# Antibody Fv variants against a DUF5615 domain-containing protein

The target is a DUF5615 domain-containing protein from Alphaproteobacteria.

Target sequence: MTATRLRLSLVLDEGVPVSVGKAFQEAGHEVHWFNDVFTKGAPDPLVATVAQLNEWVLIALDGDMKQLAKSAGIGHRSFSKLSLIKLSCDETVAAARVRVCMSLIEHEWHNGVTNGADRCLFLEIGNSWIRSNR

Starting Fv, with heavy (HC) and light (LC) chains each numbered sequentially: VH: EVQLVQSGAEVKKPGESLKISCKGSGYFSPTDAFGWVRQMPGKGLEWMGIIWPYVSDTRYSPSFQGQVTISADKSITTAYLQWSSLKASDTAMYYCARVPFEFGGTFAYWGQGTLVTVSS VL: DIVMTQTPLSSPVTLGQPASISCRSSQSLVESDGDTFLSWLQQRPGQPPRLLIYKASNRASGVPDRFSGSGAGTDFTLKISRVEAEDVGVYYCMQSYKGYFTFGGGTKVEIK

Predicted structure:
Amino acid sequence: MTATRLRLSLVLDEGVPVSVGKAFQEAGHEVHWFNDVFTKGAPDPLVATVAQLNEWVLIALDGDMKQLAKSAGIGHRSFSKLSLIKLSCDETVAAARVRVCMSLIEHEWHNGVTNGADRCLFLEIGNSWIRSNR
Amino acid sequence: EVQLVQSGAEVKKPGESLKISCKGSGYFSPTDAFGWVRQMPGKGLEWMGIIWPYVSDTRYSPSFQGQVTISADKSITTAYLQWSSLKASDTAMYYCARVPFEFGGTFAYWGQGTLVTVSS
Amino acid sequence: DIVMTQTPLSSPVTLGQPASISCRSSQSLVESDGDTFLSWLQQRPGQPPRLLIYKASNRASGVPDRFSGSGAGTDFTLKISRVEAEDVGVYYCMQSYKGYFTFGGGTKVEIK
Repeated sequence: MTATRLRLSLVLDEGVPVSVGKAFQEAGHEVHWFNDVFTKGAPDPLVATVAQLNEWVLIALDGDMKQLAKSAGIGHRSFSKLSLIKLSCDETVAAARVRVCMSLIEHEWHNGVTNGADRCLFLEIGNSWIRSNR
Repeated sequence: EVQLVQSGAEVKKPGESLKISCKGSGYFSPTDAFGWVRQMPGKGLEWMGIIWPYVSDTRYSPSFQGQVTISADKSITTAYLQWSSLKASDTAMYYCARVPFEFGGTFAYWGQGTLVTVSS
Repeated sequence: DIVMTQTPLSSPVTLGQPASISCRSSQSLVESDGDTFLSWLQQRPGQPPRLLIYKASNRASGVPDRFSGSGAGTDFTLKISRVEAEDVGVYYCMQSYKGYFTFGGGTKVEIK
């Protein structure tokens, strides 16, 4: 008998360090790199839309992406199902922070999926803190 | 095979409106875009703008901002370039191009062009 | 805005001889991942443009081996090792950095 851990599928927004993606891959998760999915300079609403449609967790640096996910954009209340991890830590330590927070990330994902939440994951990771945003 | 088929040549007078089209066939990812390029007679290529049809988001070259309207109908994989009031200086060849993610965001596939002639 | 400068403006070449076209950008076209957002296009007389080279050095499908791209940062070169009659036309470099696009002024290749 094998316990099945729920695997995350994530997409990295433009500018997220490669080391962050590698940290998720090392933990057994699927990573979609920005340049494998989008053209350079793709608009934020497109990135959010594609992530939500594919049920990918979006990793972002920009607070504008967090606000888009929380608000009803013009005709885009549909972002209410977008799972997001916002990195509010220094980019030089982002991979380390993700590794330290990995079990919490996995736990929040598992709970969101198992409980049928509209948005399964909505976290912000700072230099010394982590925040869940509903 | 990816193909882009543009609407036919147009002969117009100054002040008239015009909407030309570019229809894509073959696989079209939601992340793909259409670009529009102008080539004035005997001149080089000028980027006019780009549209991501799935979200109807547009980006214009500063030189063309407010001068044309770019739109799309994702249900038929078609992009449009539109003028509300043509000028003689709009006489040019207009190309559309498909911008897939695979090639670093470049204009990978090109339509045959639409010649627009604006004369009194 | 990123300015793209091509030289020469015209390149008359003896059939079977090499041609070399230079393109310079006003700023680096290299992203943090190492990719370079520089393309080369060919426009034969009376035809639409055609992609030859993407990401500075990768040949597009169906492009003959005699075409090669090189360069990094701000200085780029397109080479045709042996010019053939069907290579007559205008060649453009193009940048696609950060979802904005700029073409070089073009270089006309012709047989002398």

All structures and binding effects here come from computation, not measurement.

## 1. LC K98->N

LC K98, in CDR-L3, only grazes target K40 and G41. Against the starting Fv, asparagine here is predicted to make a better binder.

The asparagine itself hardly reaches target K40, while LC Y97 now rests against that lysine and LC E31 no longer does. The gain may come from removing a positive charge next to another. This design becomes the parent.

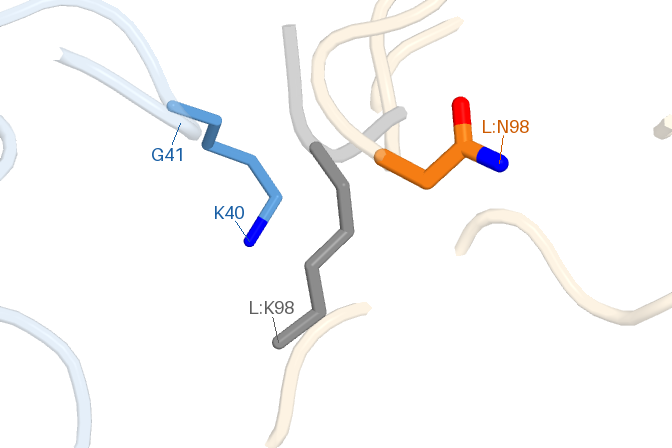
LC K98->N near target K40 and G41, with the old side chain gray, the new one orange and target residues blue. In every panel, a dashed line is a polar contact in that particular model; the text follows the consensus of the predictions, so the two can differ.

## 2. HC R59->S

HC R59, in CDR-H2, hydrogen-bonds to the backbone of target G41. With serine in its place, the Fv is expected to bind far less tightly than the parent.

No reliable model of the complex emerges. Arginine carries its hydrogen-bond donors on a long arm, and serine is presumably too short to reach the same loop. The parent is kept.

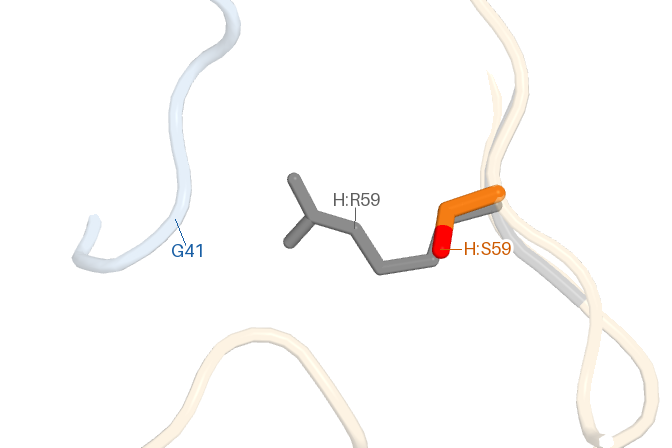
HC R59->S beside target G41.

## 3. HC Y54->L

HC Y54, in CDR-H2, lies against target T49 and L53. Between the leucine variant and the parent, the prediction is that the variant binds tighter.

Leucine settles instead on target L46, in a helix, and HC W52 gains a hydrogen bond to target T39. A smaller aliphatic side chain likely fits this surface better than the ring, letting the neighboring tryptophan adjust. The replacement is carried forward with LC N98.

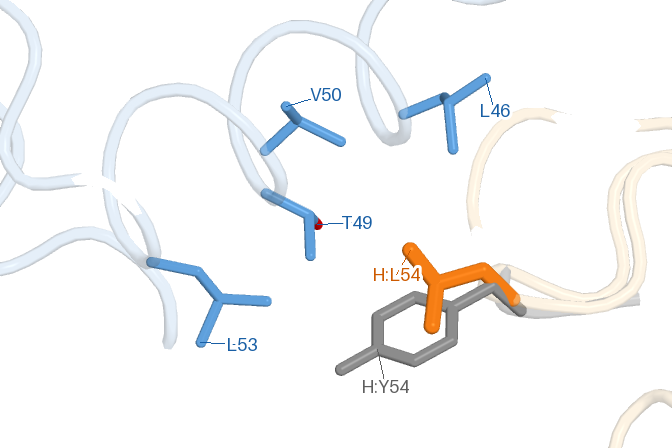
HC Y54->L with target L46, T49, V50 and L53.

## 4. HC V55->I, LC F37->H and LC Y97->D

In the parent, HC V55 touches target L46. LC F37 and LC Y97 both lean on target K40, to which the tyrosine's backbone also hydrogen-bonds. Together, the replacements are predicted to leave a poorer binder.

HC I55 spreads across target P43, P45, L46 and T49, but neither LC H37 nor LC D97 holds a steady contact. Losing the aromatic cover around target K40 may outweigh the added packing, though the three effects cannot be separated. None is kept.

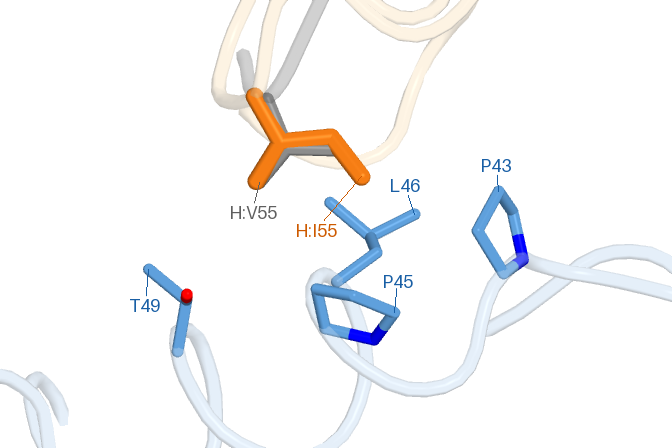
HC V55->I with target P43, P45, L46 and T49.

## 5. HC R59->S

The serine replacement recurs, now in the parent carrying HC L54, where HC R59 still bonds to the backbone of target G41. The modelled result is much weaker binding.

Again the Fv cannot be placed on the target with confidence. The leucine nearby apparently does nothing to make the arginine dispensable, and the parent stands.

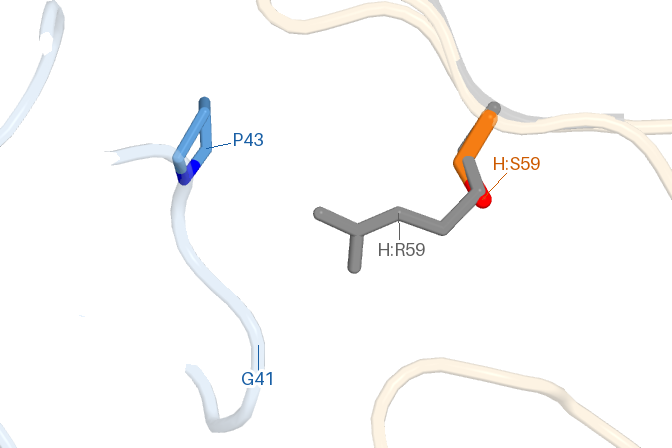
HC R59->S near target G41 and P43.

## 6. HC R59->D

Here aspartate replaces the arginine that reaches target G41, reversing its charge. Set beside the parent, this variant is computed to bind far more weakly.

Its bound arrangement is uncertain. A short carboxylate cannot donate a hydrogen bond to a backbone carbonyl, so it probably has no way to do the arginine's job. HC R59 stays.

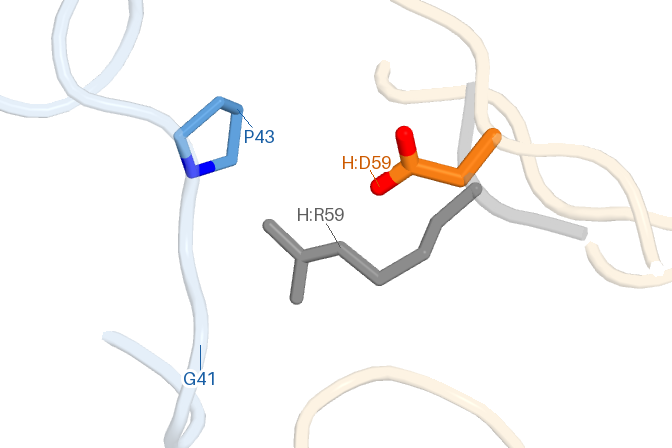
HC R59->D near target G41 and P43.

## 7. HC L54->I

HC L54, which rests on target L46, is exchanged for its isomer. Relative to the parent, isoleucine is predicted to give a poorer binder.

It only skims target L46, and the hydrogen bond from HC W52 to target T39 disappears. With size and hydrophobicity so alike, shape is the likely cause: branching next to the backbone may keep the side chain from seating on the helix. Leucine is retained.

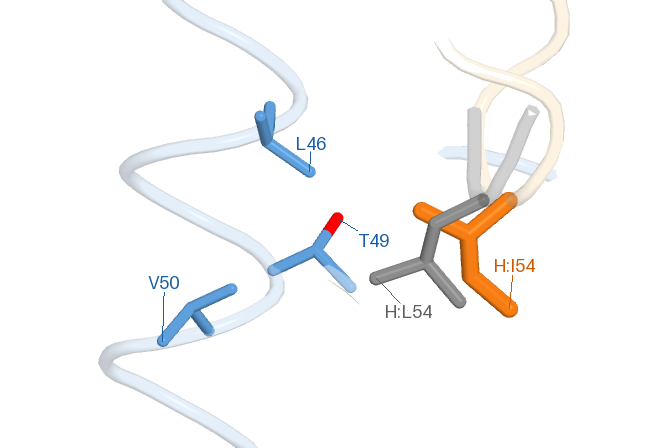
HC L54->I with target L46, T49 and V50.

## 8. LC E31->R

In the current parent, LC E31 of CDR-L1 lies against target K40 and forms a salt bridge with it, but also sits near the like-charged target E14. Arginine here is expected to loosen binding.

It touches both residues and forms a salt bridge with target E14, at the price of a positive charge beside target K40. LC D33 picks up a salt bridge to that lysine, while LC Y97 loses its packing and backbone hydrogen bond there. Pairing with the lysine seems the better use of this position, and the parent is kept.

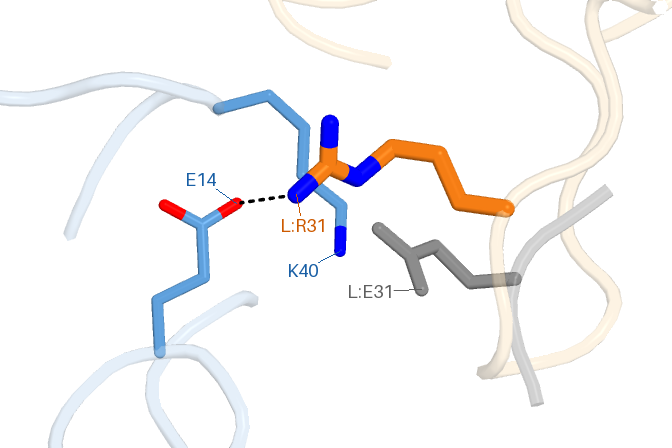
LC E31->R with target E14 and K40.

## 9. HC F101->Y

HC F101, in CDR-H3, lies along target D36, V37, F38 and T39. The tyrosine variant and the parent are predicted to bind about equally.

The ring keeps all those contacts except target T39, and the added hydroxyl finds no hydrogen-bond partner on the target, which may be why little changes. Phenylalanine stays.

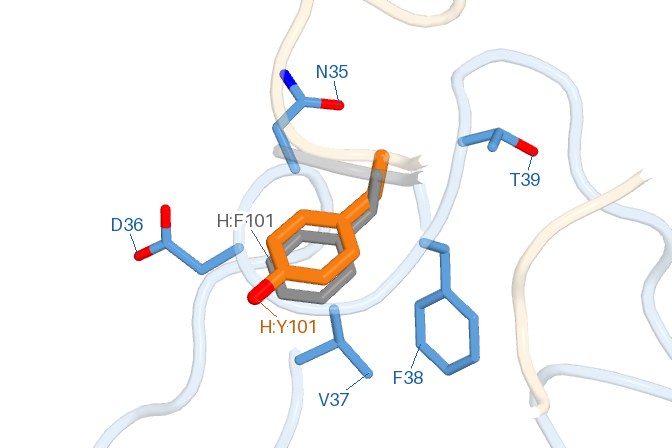
HC F101->Y along target N35 through T39.

## 10. HC R59->Y

Tyrosine takes the place of the arginine bonded to the target G41 backbone. Against the parent, this is predicted to make a far poorer binder.

The complex is too uncertain to read contacts from. Since a large side chain fares badly just as the small ones do, the position probably needs arginine's flexible reach and donor geometry more than bulk. The parent is unchanged.

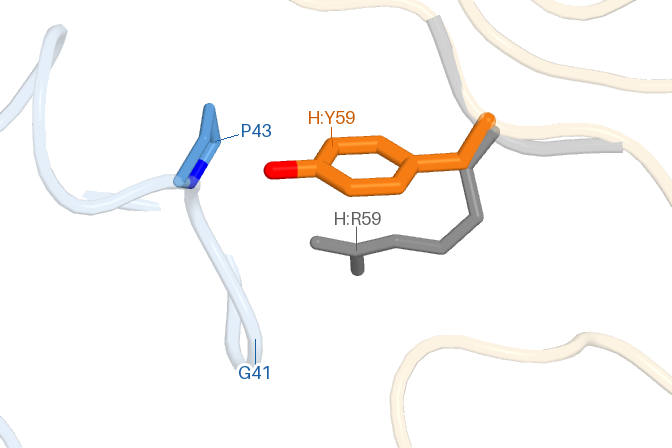
HC R59->Y, overlaid on the parent's pose, near target G41 and P43.

## 11. HC W52->M, HC R59->P and LC Y97->K

HC W52 covers target A42, P43 and L46 and hydrogen-bonds to target T39. HC R59 holds the backbone of target G41, and LC Y97 engages target K40. With all three replaced, the Fv is expected to bind much less tightly.

No dependable binding mode is found. Losing the arginine could be enough, judging from its single replacements, but removing the broad indole and putting a lysine near target K40 may add to the damage. None is carried forward.

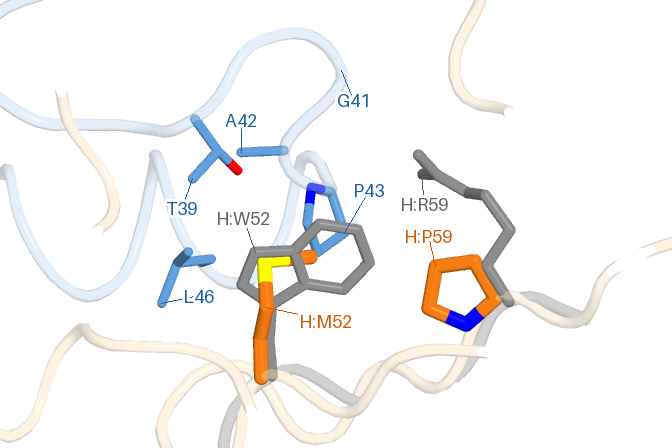
HC W52->M and HC R59->P, overlaid on the parent's pose, with target T39, G41, A42, P43 and L46.

## 12. HC T31->L

HC T31, in CDR-H1, hydrogen-bonds to the backbone of target V37 and nestles against target V37 and F38. Compared with the parent, the leucine variant is computed to bind far more weakly.

There is no trustworthy structure to inspect. Leucine lacks the hydroxyl and takes more room, so a lost hydrogen bond, crowding or both could be responsible. Threonine is retained.

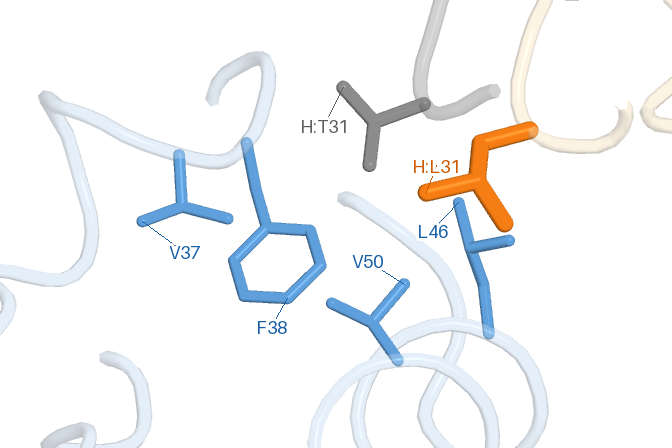
HC T31->L with target V37, F38, L46 and V50.

## 13. HC G105->Y

HC G105, in CDR-H3, makes only glancing contact with target T39. Tyrosine here is predicted to leave a much poorer binder than the parent.

The model settles on no convincing complex, and the glycine's slight contact does not explain so large an effect. There may be no room for a ring, or the loop may need glycine's backbone freedom. The parent stands.

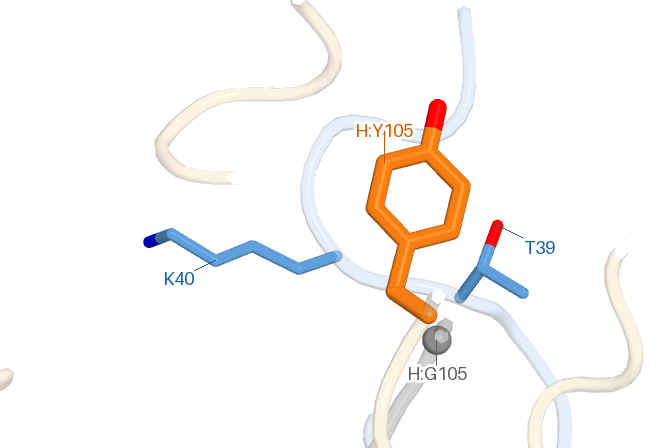
HC G105->Y near target T39 and K40.

## 14. LC N98->V

LC N98 sits at the fringe of the interface, just brushing target K40. With valine, the Fv is expected to bind about as tightly as the parent.

Valine lightly touches target K40 and G41. HC T31 gains contact with target V50, while LC Y97 loses its backbone hydrogen bond to target K40. That two different neutral residues perform alike supports the idea that the original lysine's charge is the liability. Asparagine stays.

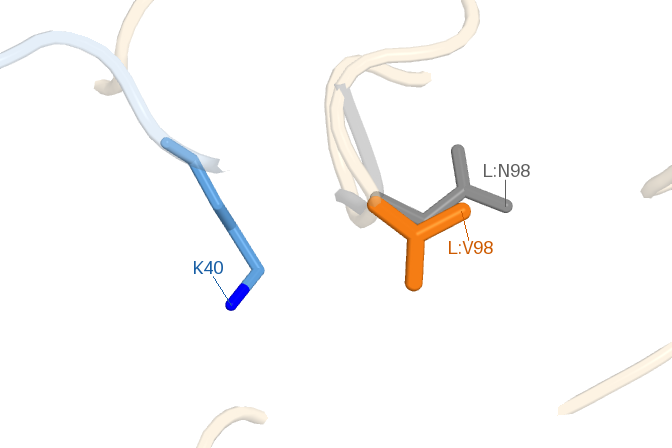
LC N98->V beside target K40.

## 15. HC V55->A, HC R59->T and LC F37->D

The outgoing residues meet target L46, the G41 backbone and K40, respectively. Of this variant and the parent, the variant is predicted to be far the weaker binder.

Its placement on the target is unresolved. The missing arginine is again the main suspect, although trimming the valine and exchanging an aromatic ring for a carboxylate could also cost packing. The parent is kept.

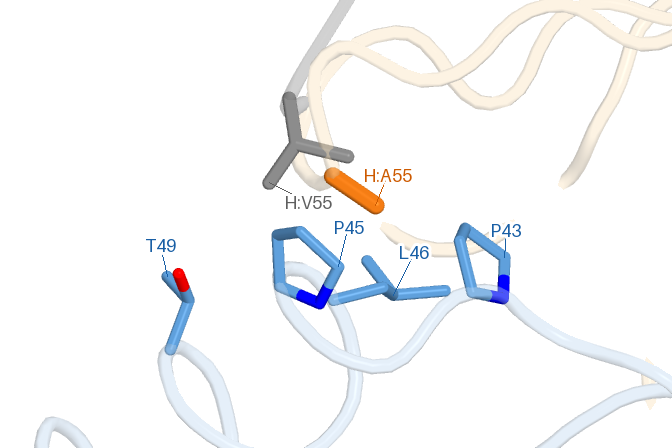
HC V55->A, overlaid on the parent's pose, with target P43, P45, L46 and T49.

## 16. HC D57->V, LC E31->D and LC D33->Y

HC D57 rests on target P43, LC E31 pairs with target K40 while lying close to target E14, and LC D33 scarcely reaches target N35. Against the parent, the combination is predicted to make a better binder.

HC V57 meets the same proline with a nonpolar side chain. The shorter LC D31 keeps the packing and salt bridge with target K40, hydrogen-bonds to target N35 and is no longer close to target E14. LC Y33 spreads over target V18, W33, F34 and N35 and hydrogen-bonds to the backbone of that phenylalanine.

Elsewhere, HC L54 reaches target T49, LC D35 hydrogen-bonds to target N35, and LC G99 makes a backbone-to-backbone hydrogen bond with target K40. HC W52 loses its bond to target T39, and LC Y97 lets go of target K40.

The tyrosine's new surface, reduced repulsion and a better match to the proline could all contribute, and none can be credited alone. All three replacements pass into the new parent.

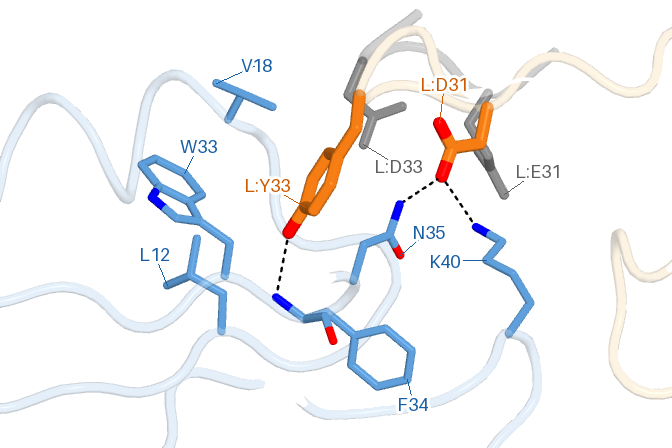
LC D33->Y and LC E31->D with target L12, V18, W33, F34, N35 and K40.

## 17. HC F101->N

In this parent, HC F101 lies over target D36, V37 and F38. Asparagine is expected to leave binding about as tight as before.

It hydrogen-bonds to the backbones of target D36 and V37 and still touches target V37 and F38. HC T31 gains contact with target L46, while LC Y33 loses its packing against target F34. Polar bonds plausibly compensate for the missing ring, and the parent is retained.

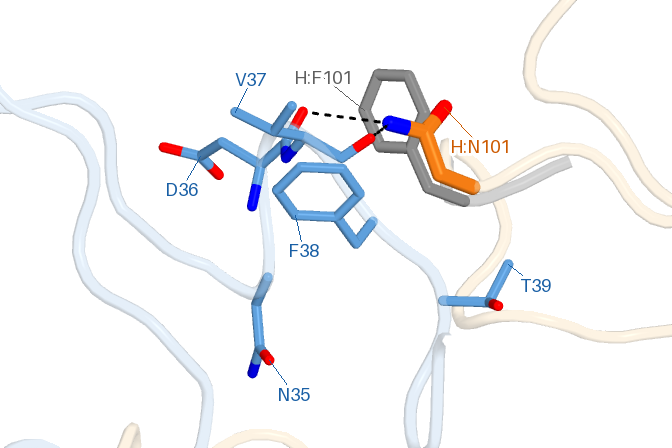
HC F101->N along target N35 through T39.

## What the target wants from a binder

The best of the series is design 16, predicted to bind far better than the starting Fv. It carries HC Y54->L, HC D57->V, LC E31->D, LC D33->Y and LC K98->N.

Its sequence: VH: EVQLVQSGAEVKKPGESLKISCKGSGYFSPTDAFGWVRQMPGKGLEWMGIIWPLVSVTRYSPSFQGQVTISADKSITTAYLQWSSLKASDTAMYYCARVPFEFGGTFAYWGQGTLVTVSS VL: DIVMTQTPLSSPVTLGQPASISCRSSQSLVDSYGDTFLSWLQQRPGQPPRLLIYKASNRASGVPDRFSGSGAGTDFTLKISRVEAEDVGVYYCMQSYNGYFTFGGGTKVEIK

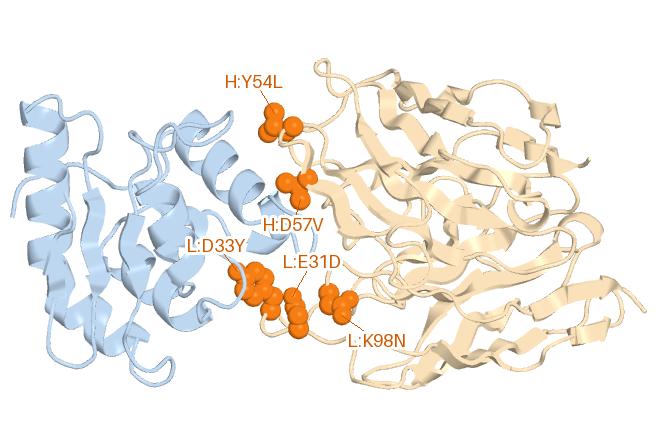
The whole final complex, with the target pale blue, the binder pale orange and side chains that differ from the start as orange spheres.

The predictions favor holding the target's backbone with arginine at HC 59, bonded to target G41, and threonine at HC 31, bonded to target V37. Every design lacking either fares far worse, as does the one with tyrosine in place of HC G105.

Over target P43 and the helix bearing P45, L46 and T49, they favor a nonpolar CDR-H2 face made of HC W52, L54, V55 and V57. Only HC 54 is varied alone, and there leucine outranks both tyrosine and isoleucine. HC 101, in CDR-H3, is more forgiving, accepting phenylalanine, tyrosine or asparagine along target D36 to F38.

Around target K40, the favored arrangement is an acid at LC 31, an aromatic ring at LC 37, a backbone hydrogen bond from LC G99 and a neutral residue at LC 98. Tyrosine at LC 33 extends the interface to target V18, W33 and F34, while LC D31 and LC D35 bond to target N35, though support for this patch comes from a combined design.

The predictions argue against placing positive charge at LC 31 or LC 98 beside target K40, putting bulky residues at HC 31 or HC 105, and giving up HC R59.